# Tuning a nanobody against a DUF1902 protein

The target is a DUF1902 domain-containing protein from Hyphomicrobiales, possibly one domain of a longer chain. Its binding site combines an acidic helical face with a neighboring strand and loops.

Target sequence: MVIPGGHIAPMPFTVTVCHDEEEGVWFVHSSDLPGLNVEATTLDALIEVITDVVPDLVATNIPDRNGLGPMISVCVQHVVNTPRADAA

Starting nanobody: QVQLVESGGGLVRPGGSLRLSCAASGSDISLYSMGWYRQAPGKQRELVARISRSGFAAYADSVKGRFTISRDNAKNAVYLQMNSLKPEDTAVYYCNAREDPYGTVPYWGQGTQVTVSS

The two are predicted to dock like this:
Amino acid sequence: MVIPGGHIAPMPFTVTVCHDEEEGVWFVHSSDLPGLNVEATTLDALIEVITDVVPDLVATNIPDRNGLGPMISVCVQHVVNTPRADAA
Amino acid sequence: QVQLVESGGGLVRPGGSLRLSCAASGSDISLYSMGWYRQAPGKQRELVARISRSGFAAYADSVKGRFTISRDNAKNAVYLQMNSLKPEDTAVYYCNAREDPYGTVPYWGQGTQVTVSS
Repeated sequence: MVIPGGHIAPMPFTVTVCHDEEEGVWFVHSSDLPGLNVEATTLDALIEVITDVVPDLVATNIPDRNGLGPMISVCVQHVVNTPRADAA
Repeated sequence: QVQLVESGGGLVRPGGSLRLSCAASGSDISLYSMGWYRQAPGKQRELVARISRSGFAAYADSVKGRFTISRDNAKNAVYLQMNSLKPEDTAVYYCNAREDPYGTVPYWGQGTQVTVSS
């Protein structure tokens, strides 16, 4: 991510999400932003809820938040596992 | 412009339940994400729960599994069902409405007192 003026942008918060096949929900598995407990039936809806609550969590849980600039960046990632073609 | 009025607070014993209501007027809450916050004496106001316009909820760690936020857009109301109450849940509870986190000033109710005590 590049901010105008050529300066290196701060690193985003990283949020790892998973899909619970039995419950049919996407949920936050882990986050380097404390207190992020959300789930939703689609990934898009999960991102909506994350975006909605992140400002509150930063204001409450990040002590040096003044160094973050005017925008909060969140990287949402999902680990997928797929079998190797040569596994038998 | 949204006006928010909370109700349902009171005195309850540990392990008890309460249901808070937030009645909205002046605008349709279907346009808003809604939330409950609380402030105990000597502490900063903290998020308890939020519910998106699409009906998906987020919860603070301290209340997950015990509290349930819901919305009824037809009644223009938001609720907080609080079960298994503990003394540390004692606080003034505030309803909050936010149209979009991007650049939007939130609306707050006046609060309702919840006291959990023997």

Nothing here was measured: all structures and outcomes are computed predictions. Numbering is sequential along each chain and follows no antibody scheme.

Swapped residues belong to the binder. Each mutant is compared with the reference, the best design so far.

## R50->Y

In CDR2, R50 lies against target D52 and V53 and forms a salt bridge with D52. What happens with tyrosine?

Result: The swap is predicted to be advantageous, and the mutant becomes the reference. Y50 keeps both neighbors, hydrogen-bonds to D52 and also reaches V49. The pose shifts: binder Y37 trades target D56 for L57, binder Q44 meets P34 and N61, and binder F56 leaves T41. A ring probably suits this partly greasy patch.

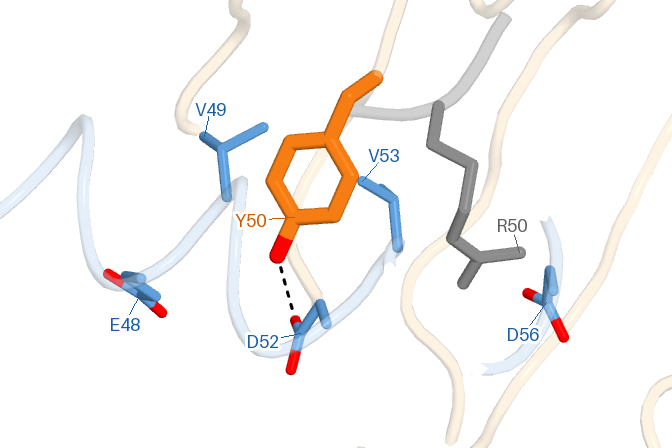
R50->Y near target V49, D52 and V53, with the old side chain gray, the new one orange and target residues blue. Each close-up shows one of several predicted models, with close polar atoms joined by dashes; the description keeps to bonds found in a majority of the models.

## S52->T

S52, also in CDR2, only grazes target E48. How does threonine compare?

Result: It is expected to help and is carried forward. T52 rests against E48, although binder F56 loses target A40. The added methyl plausibly fills a small gap.

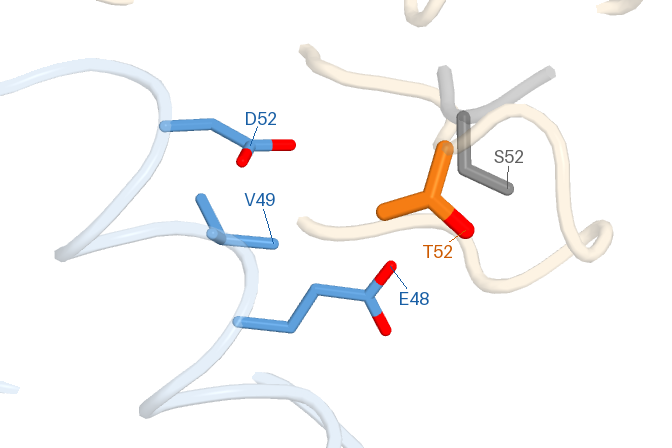
S52->T beside target E48, V49 and D52.

## R98->K

CDR3's R98 leans on target P55 and forms a salt bridge with D56. What does lysine do here?

Result: Lysine is predicted to be severely damaging, and the model cannot place the binder reliably. Charge alone seems insufficient; arginine's reach and broad hydrogen-bonding tip may matter.

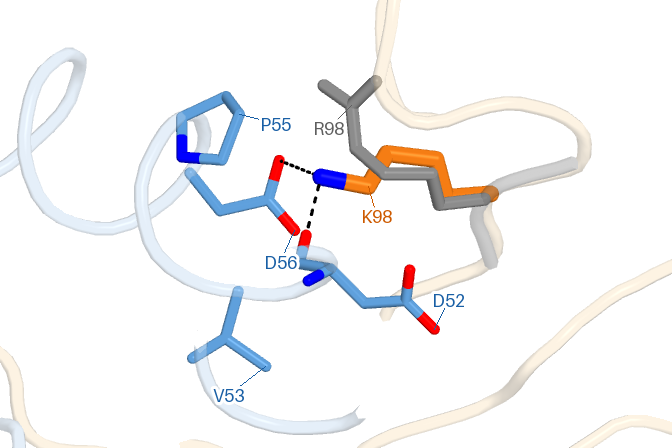
R98->K near target P55 and D56.

## A58->V

A58 in CDR2 sits against target V49. How does valine fare?

Result: The swap is computed to be highly unfavorable, with no dependable binding arrangement. A branched side chain may not fit this close to the target.

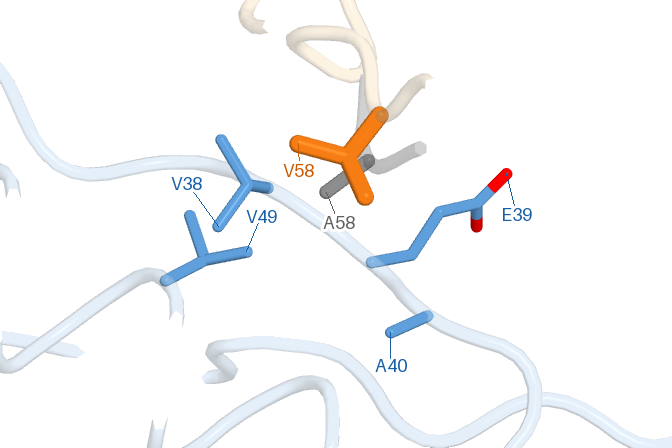
A58->V among target V38, E39, A40 and V49.

## Y50->W

Y50 covers target V49, D52 and V53, hydrogen-bonding to D52. What follows from a larger ring?

Result: Tryptophan is predicted to be tolerated, without gain, so Y50 stays. W50 makes the same contacts, likely because it also combines a flat surface with a hydrogen-bond donor.

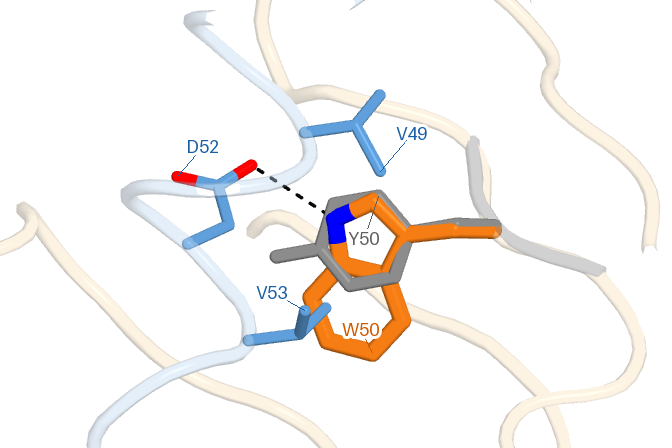
Y50->W against target V49, D52 and V53.

## P106->R

CDR3's P106 rests on target D56. What is the effect of arginine?

Result: This is expected to hurt badly, and no trustworthy complex emerges. Proline's hold on the loop's shape may be worth more than a positive charge near D56.

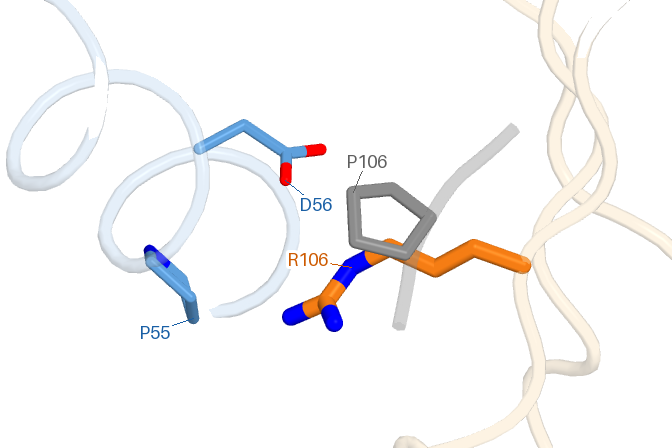
P106->R near target P55 and D56.

## N96->V/Y102->L

In CDR3, N96 hydrogen-bonds to target D56, while Y102 brushes T51. How do the two swaps fare together?

Result: The pair is predicted to be strongly deleterious. V96 hardly reaches D56, though L102 settles on T51 and binder Y37 regains its hydrogen bond and packing with D56. Losing N96's polar contact may be costly, but the two effects cannot be separated.

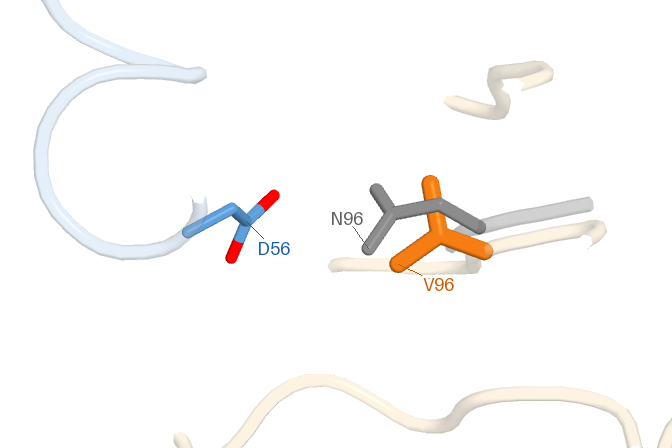
N96->V beside target D56.

## S33->R

S33 in CDR1 hydrogen-bonds to target D52. What does arginine bring?

Result: The model finds it very unfavorable and gives no reliable placement. Despite the complementary charge, arginine is probably too large here.

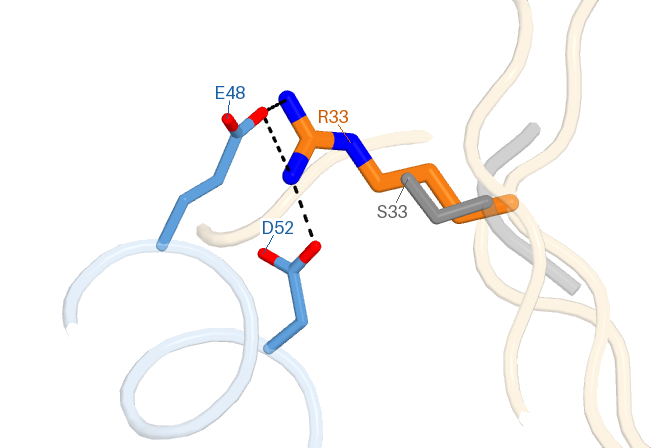
S33->R near target E48 and D52.

## Y59->V

CDR2's Y59 shares a backbone hydrogen bond with target E39. Does the side chain matter?

Result: Valine is predicted to be beneficial and joins the reference. The backbone bond persists, so contacts do not explain the gain. Valine's preference for strand conformations might steady the pairing.

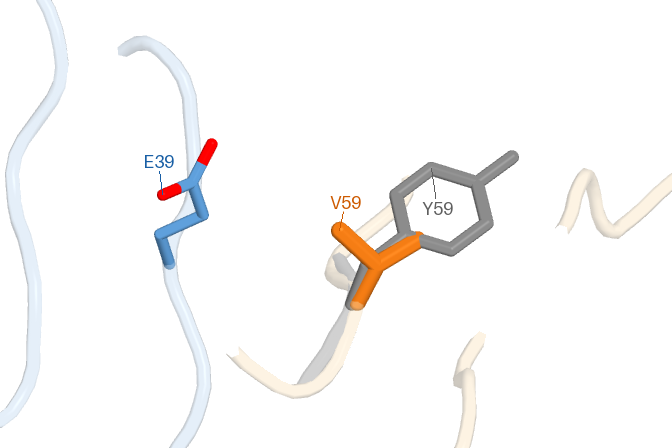
Y59->V beside target E39.

## P106->I

P106 still lies on target D56. What about a nonpolar replacement?

Result: Isoleucine is predicted to be heavily damaging, leaving the binder's position uncertain. Since arginine fares similarly, proline's rigid, compact ring is the likelier requirement.

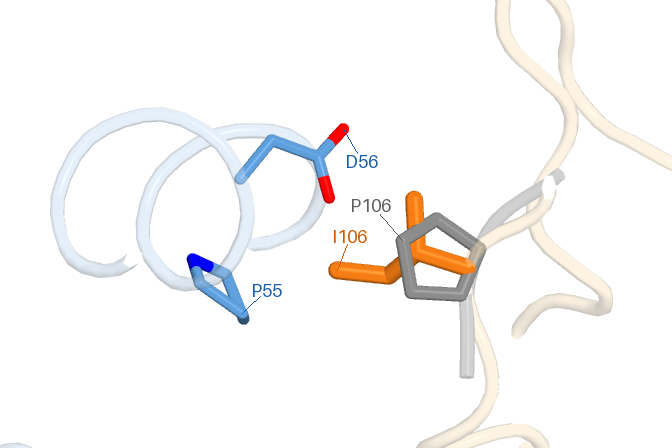
P106->I near target P55 and D56.

## Y50->M

Y50 spans target V49, D52 and V53. How does flexible methionine compare?

Result: A large loss is expected, and the model settles on no convincing complex. Methionine offers neither a ring nor a donor for D52, which may explain it.

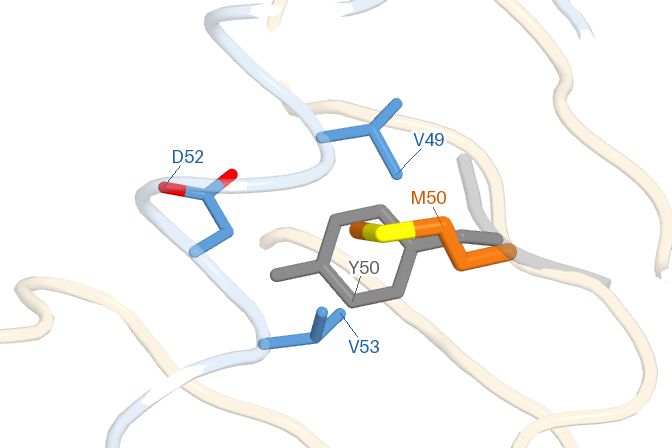
Y50->M near target V49, D52 and V53.

## F56->R

F56 in CDR2 touches target A45. What happens when it becomes arginine?

Result: The swap is computed to be favorable and enters the reference. R56 keeps A45 and forms a salt bridge with E48, while binder S54 loses its hydrogen bond to E48. A long cation appears to suit this acidic end of the helix.

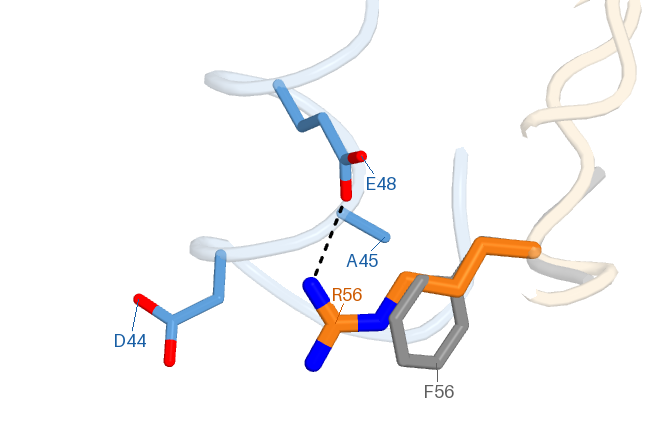
F56->R beside target D44, A45 and E48.

## S33->L

S33 donates a hydrogen bond to target D52. What does leucine do in its place?

Result: It is expected to hurt greatly. L33 merely presses on D52. Binder R53 gains bonds to E48 and D52, but the R56 salt bridge disappears, as do the contacts of binder A58 with V38 and binder P101 with T51. As with arginine, bulk probably disturbs the fit.

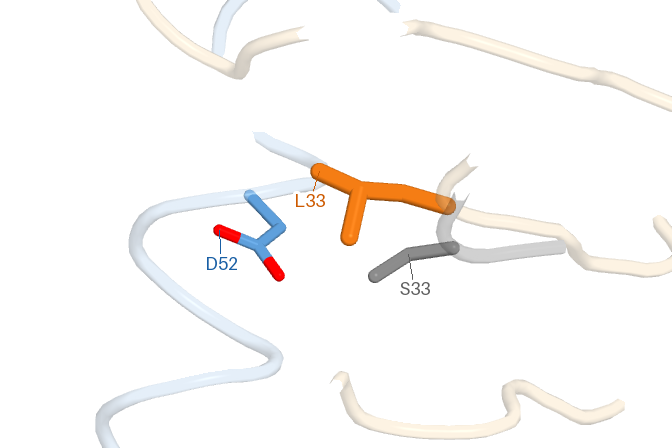
S33->L beside target D52.

## Y50->R

Y50 contacts target V49 and V53 and hydrogen-bonds to D52. How does the original arginine fare in the current reference?

Result: Reverting is predicted to be strongly deleterious. R50 touches the same three residues and restores the D52 salt bridge, and binder Y37 again hydrogen-bonds to D56. These contacts do not account for the drop, but the series suggests a preference for aromatic shape.

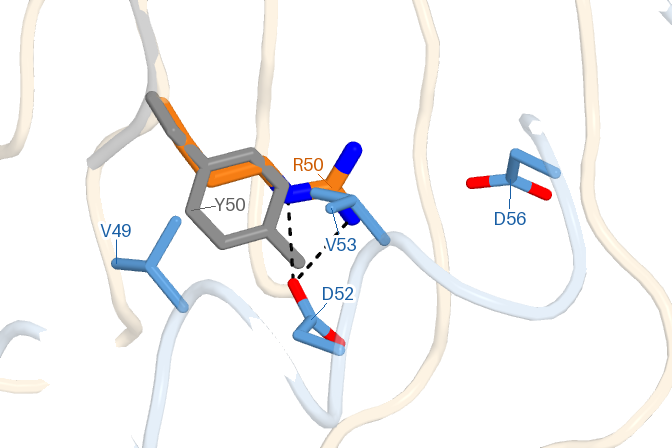
Y50->R near target V49, D52, V53 and D56.

## R98->G

R98 engages target P55 and D56. What follows from removing its side chain?

Result: Glycine is computed to be highly unfavorable, with no credible docking. It cannot supply the packing or salt bridge and may also loosen CDR3.

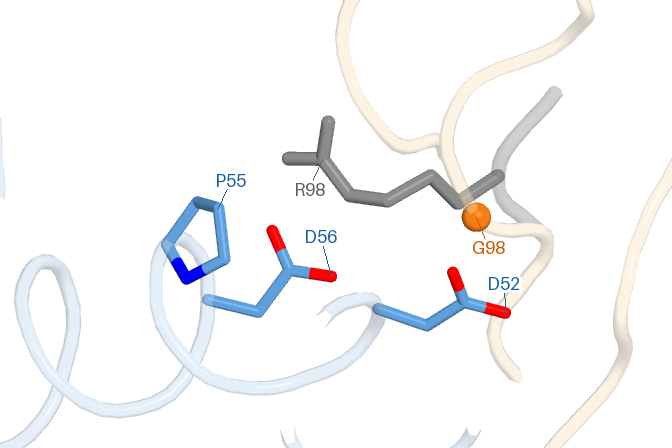
R98->G near target D52, P55 and D56, with the mutant overlaid on the earlier design's pose.

## P101->E

CDR3's P101 lies against target T51. What is glutamate's effect?

Result: It is predicted to be neutral, so P101 remains. E101 has no lasting target contact, binder D100 comes close to the like-charged D52, and binder S33 loses its hydrogen bond. Apparently neither that bond nor the T51 contact is essential.

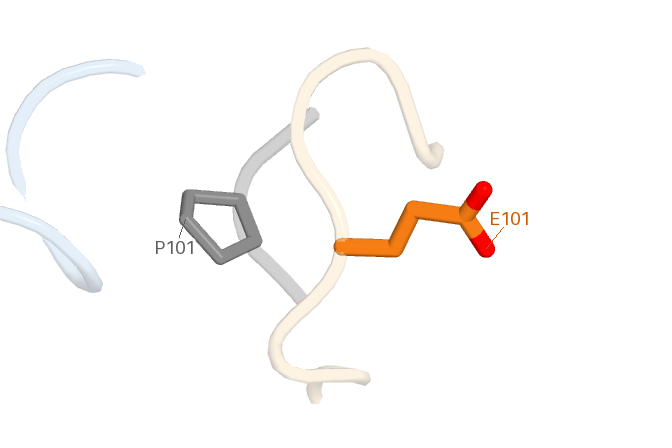
P101->E, with the old binder overlaid on the new pose and no target residue near enough to draw.

## R53->K/A57->V

In CDR2, R53 has no consistent target contact, and A57 skims target E39 and A40. What do these swaps do together?

Result: The pair is expected to help and is carried forward. K53 and V57 engage the target no more than their predecessors, but binder R56 now also touches D44. The benefit may be indirect and cannot be assigned to either swap.

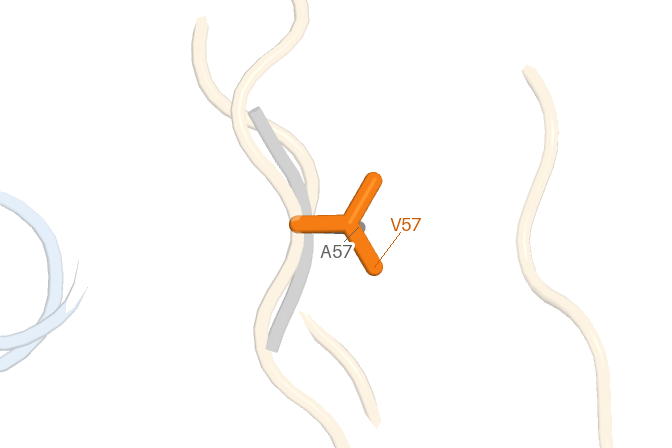
A57->V, with no target residue near enough to draw.

## R56->K

R56 lies along target D44 and A45 and pairs with E48. How does lysine compare?

Result: Lysine is predicted to be tolerated, with little change, and R56 stays. K56 loses D44 but keeps A45 and the E48 salt bridge, suggesting that either cation serves.

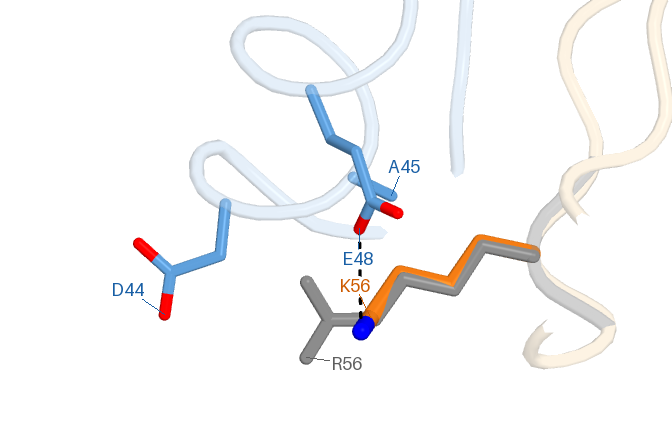
R56->K beside target D44, A45 and E48.

## T52->R

T52 sits against target E48. What happens with arginine?

Result: The swap is predicted to be severely damaging. R52 forms salt bridges with E48 and D52, and binder R56 gains a hydrogen bond to T42. However, binder S33 loses its bond to D52, R56 leaves D44, and binder A58 leaves V38. The long side chain probably disrupts the surrounding fit.

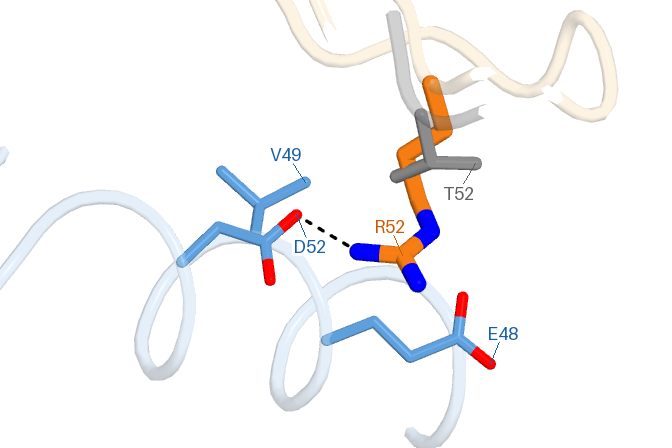
T52->R near target E48, V49 and D52.

## The final design

The best design carries R50->Y/S52->T/R53->K/F56->R/A57->V/Y59->V, all in CDR2. It is predicted to be far better than the start, with a confidently modelled interface.

Final nanobody: QVQLVESGGGLVRPGGSLRLSCAASGSDISLYSMGWYRQAPGKQRELVAYITKSGRVAVADSVKGRFTISRDNAKNAVYLQMNSLKPEDTAVYYCNAREDPYGTVPYWGQGTQVTVSS

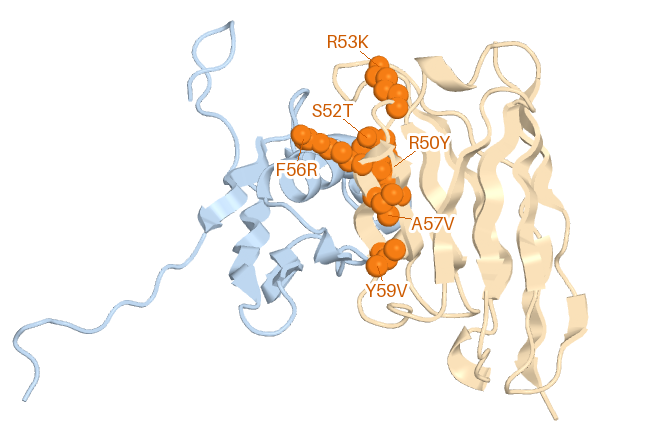
The final complex, with the target pale blue, the binder pale orange and side chains that differ from the start as orange spheres.

## What this target wants

Along the target's helix, the predictions favor an aromatic hydrogen-bond donor, Y or W, at binder position 50, covering V49, D52 and V53. They favor R or K at 56 to meet E48, and arginine specifically at 98 to meet D56. P106 is best retained, and probably N96 too, whereas 101 is more forgiving.

Beside the target's strand and loops, the modelled interface uses backbone hydrogen bonds from binder L47, V59 and D61 to G35, E39 and N37, respectively. Valine is preferred over tyrosine at 59.

Binder positions 33, 52 and 58 do best with small residues: serine, threonine and alanine. The predictions argue against adding bulk there, and against placing arginine wherever an acid is nearby. On this surface, a salt bridge appears useful only when the side chain also fits.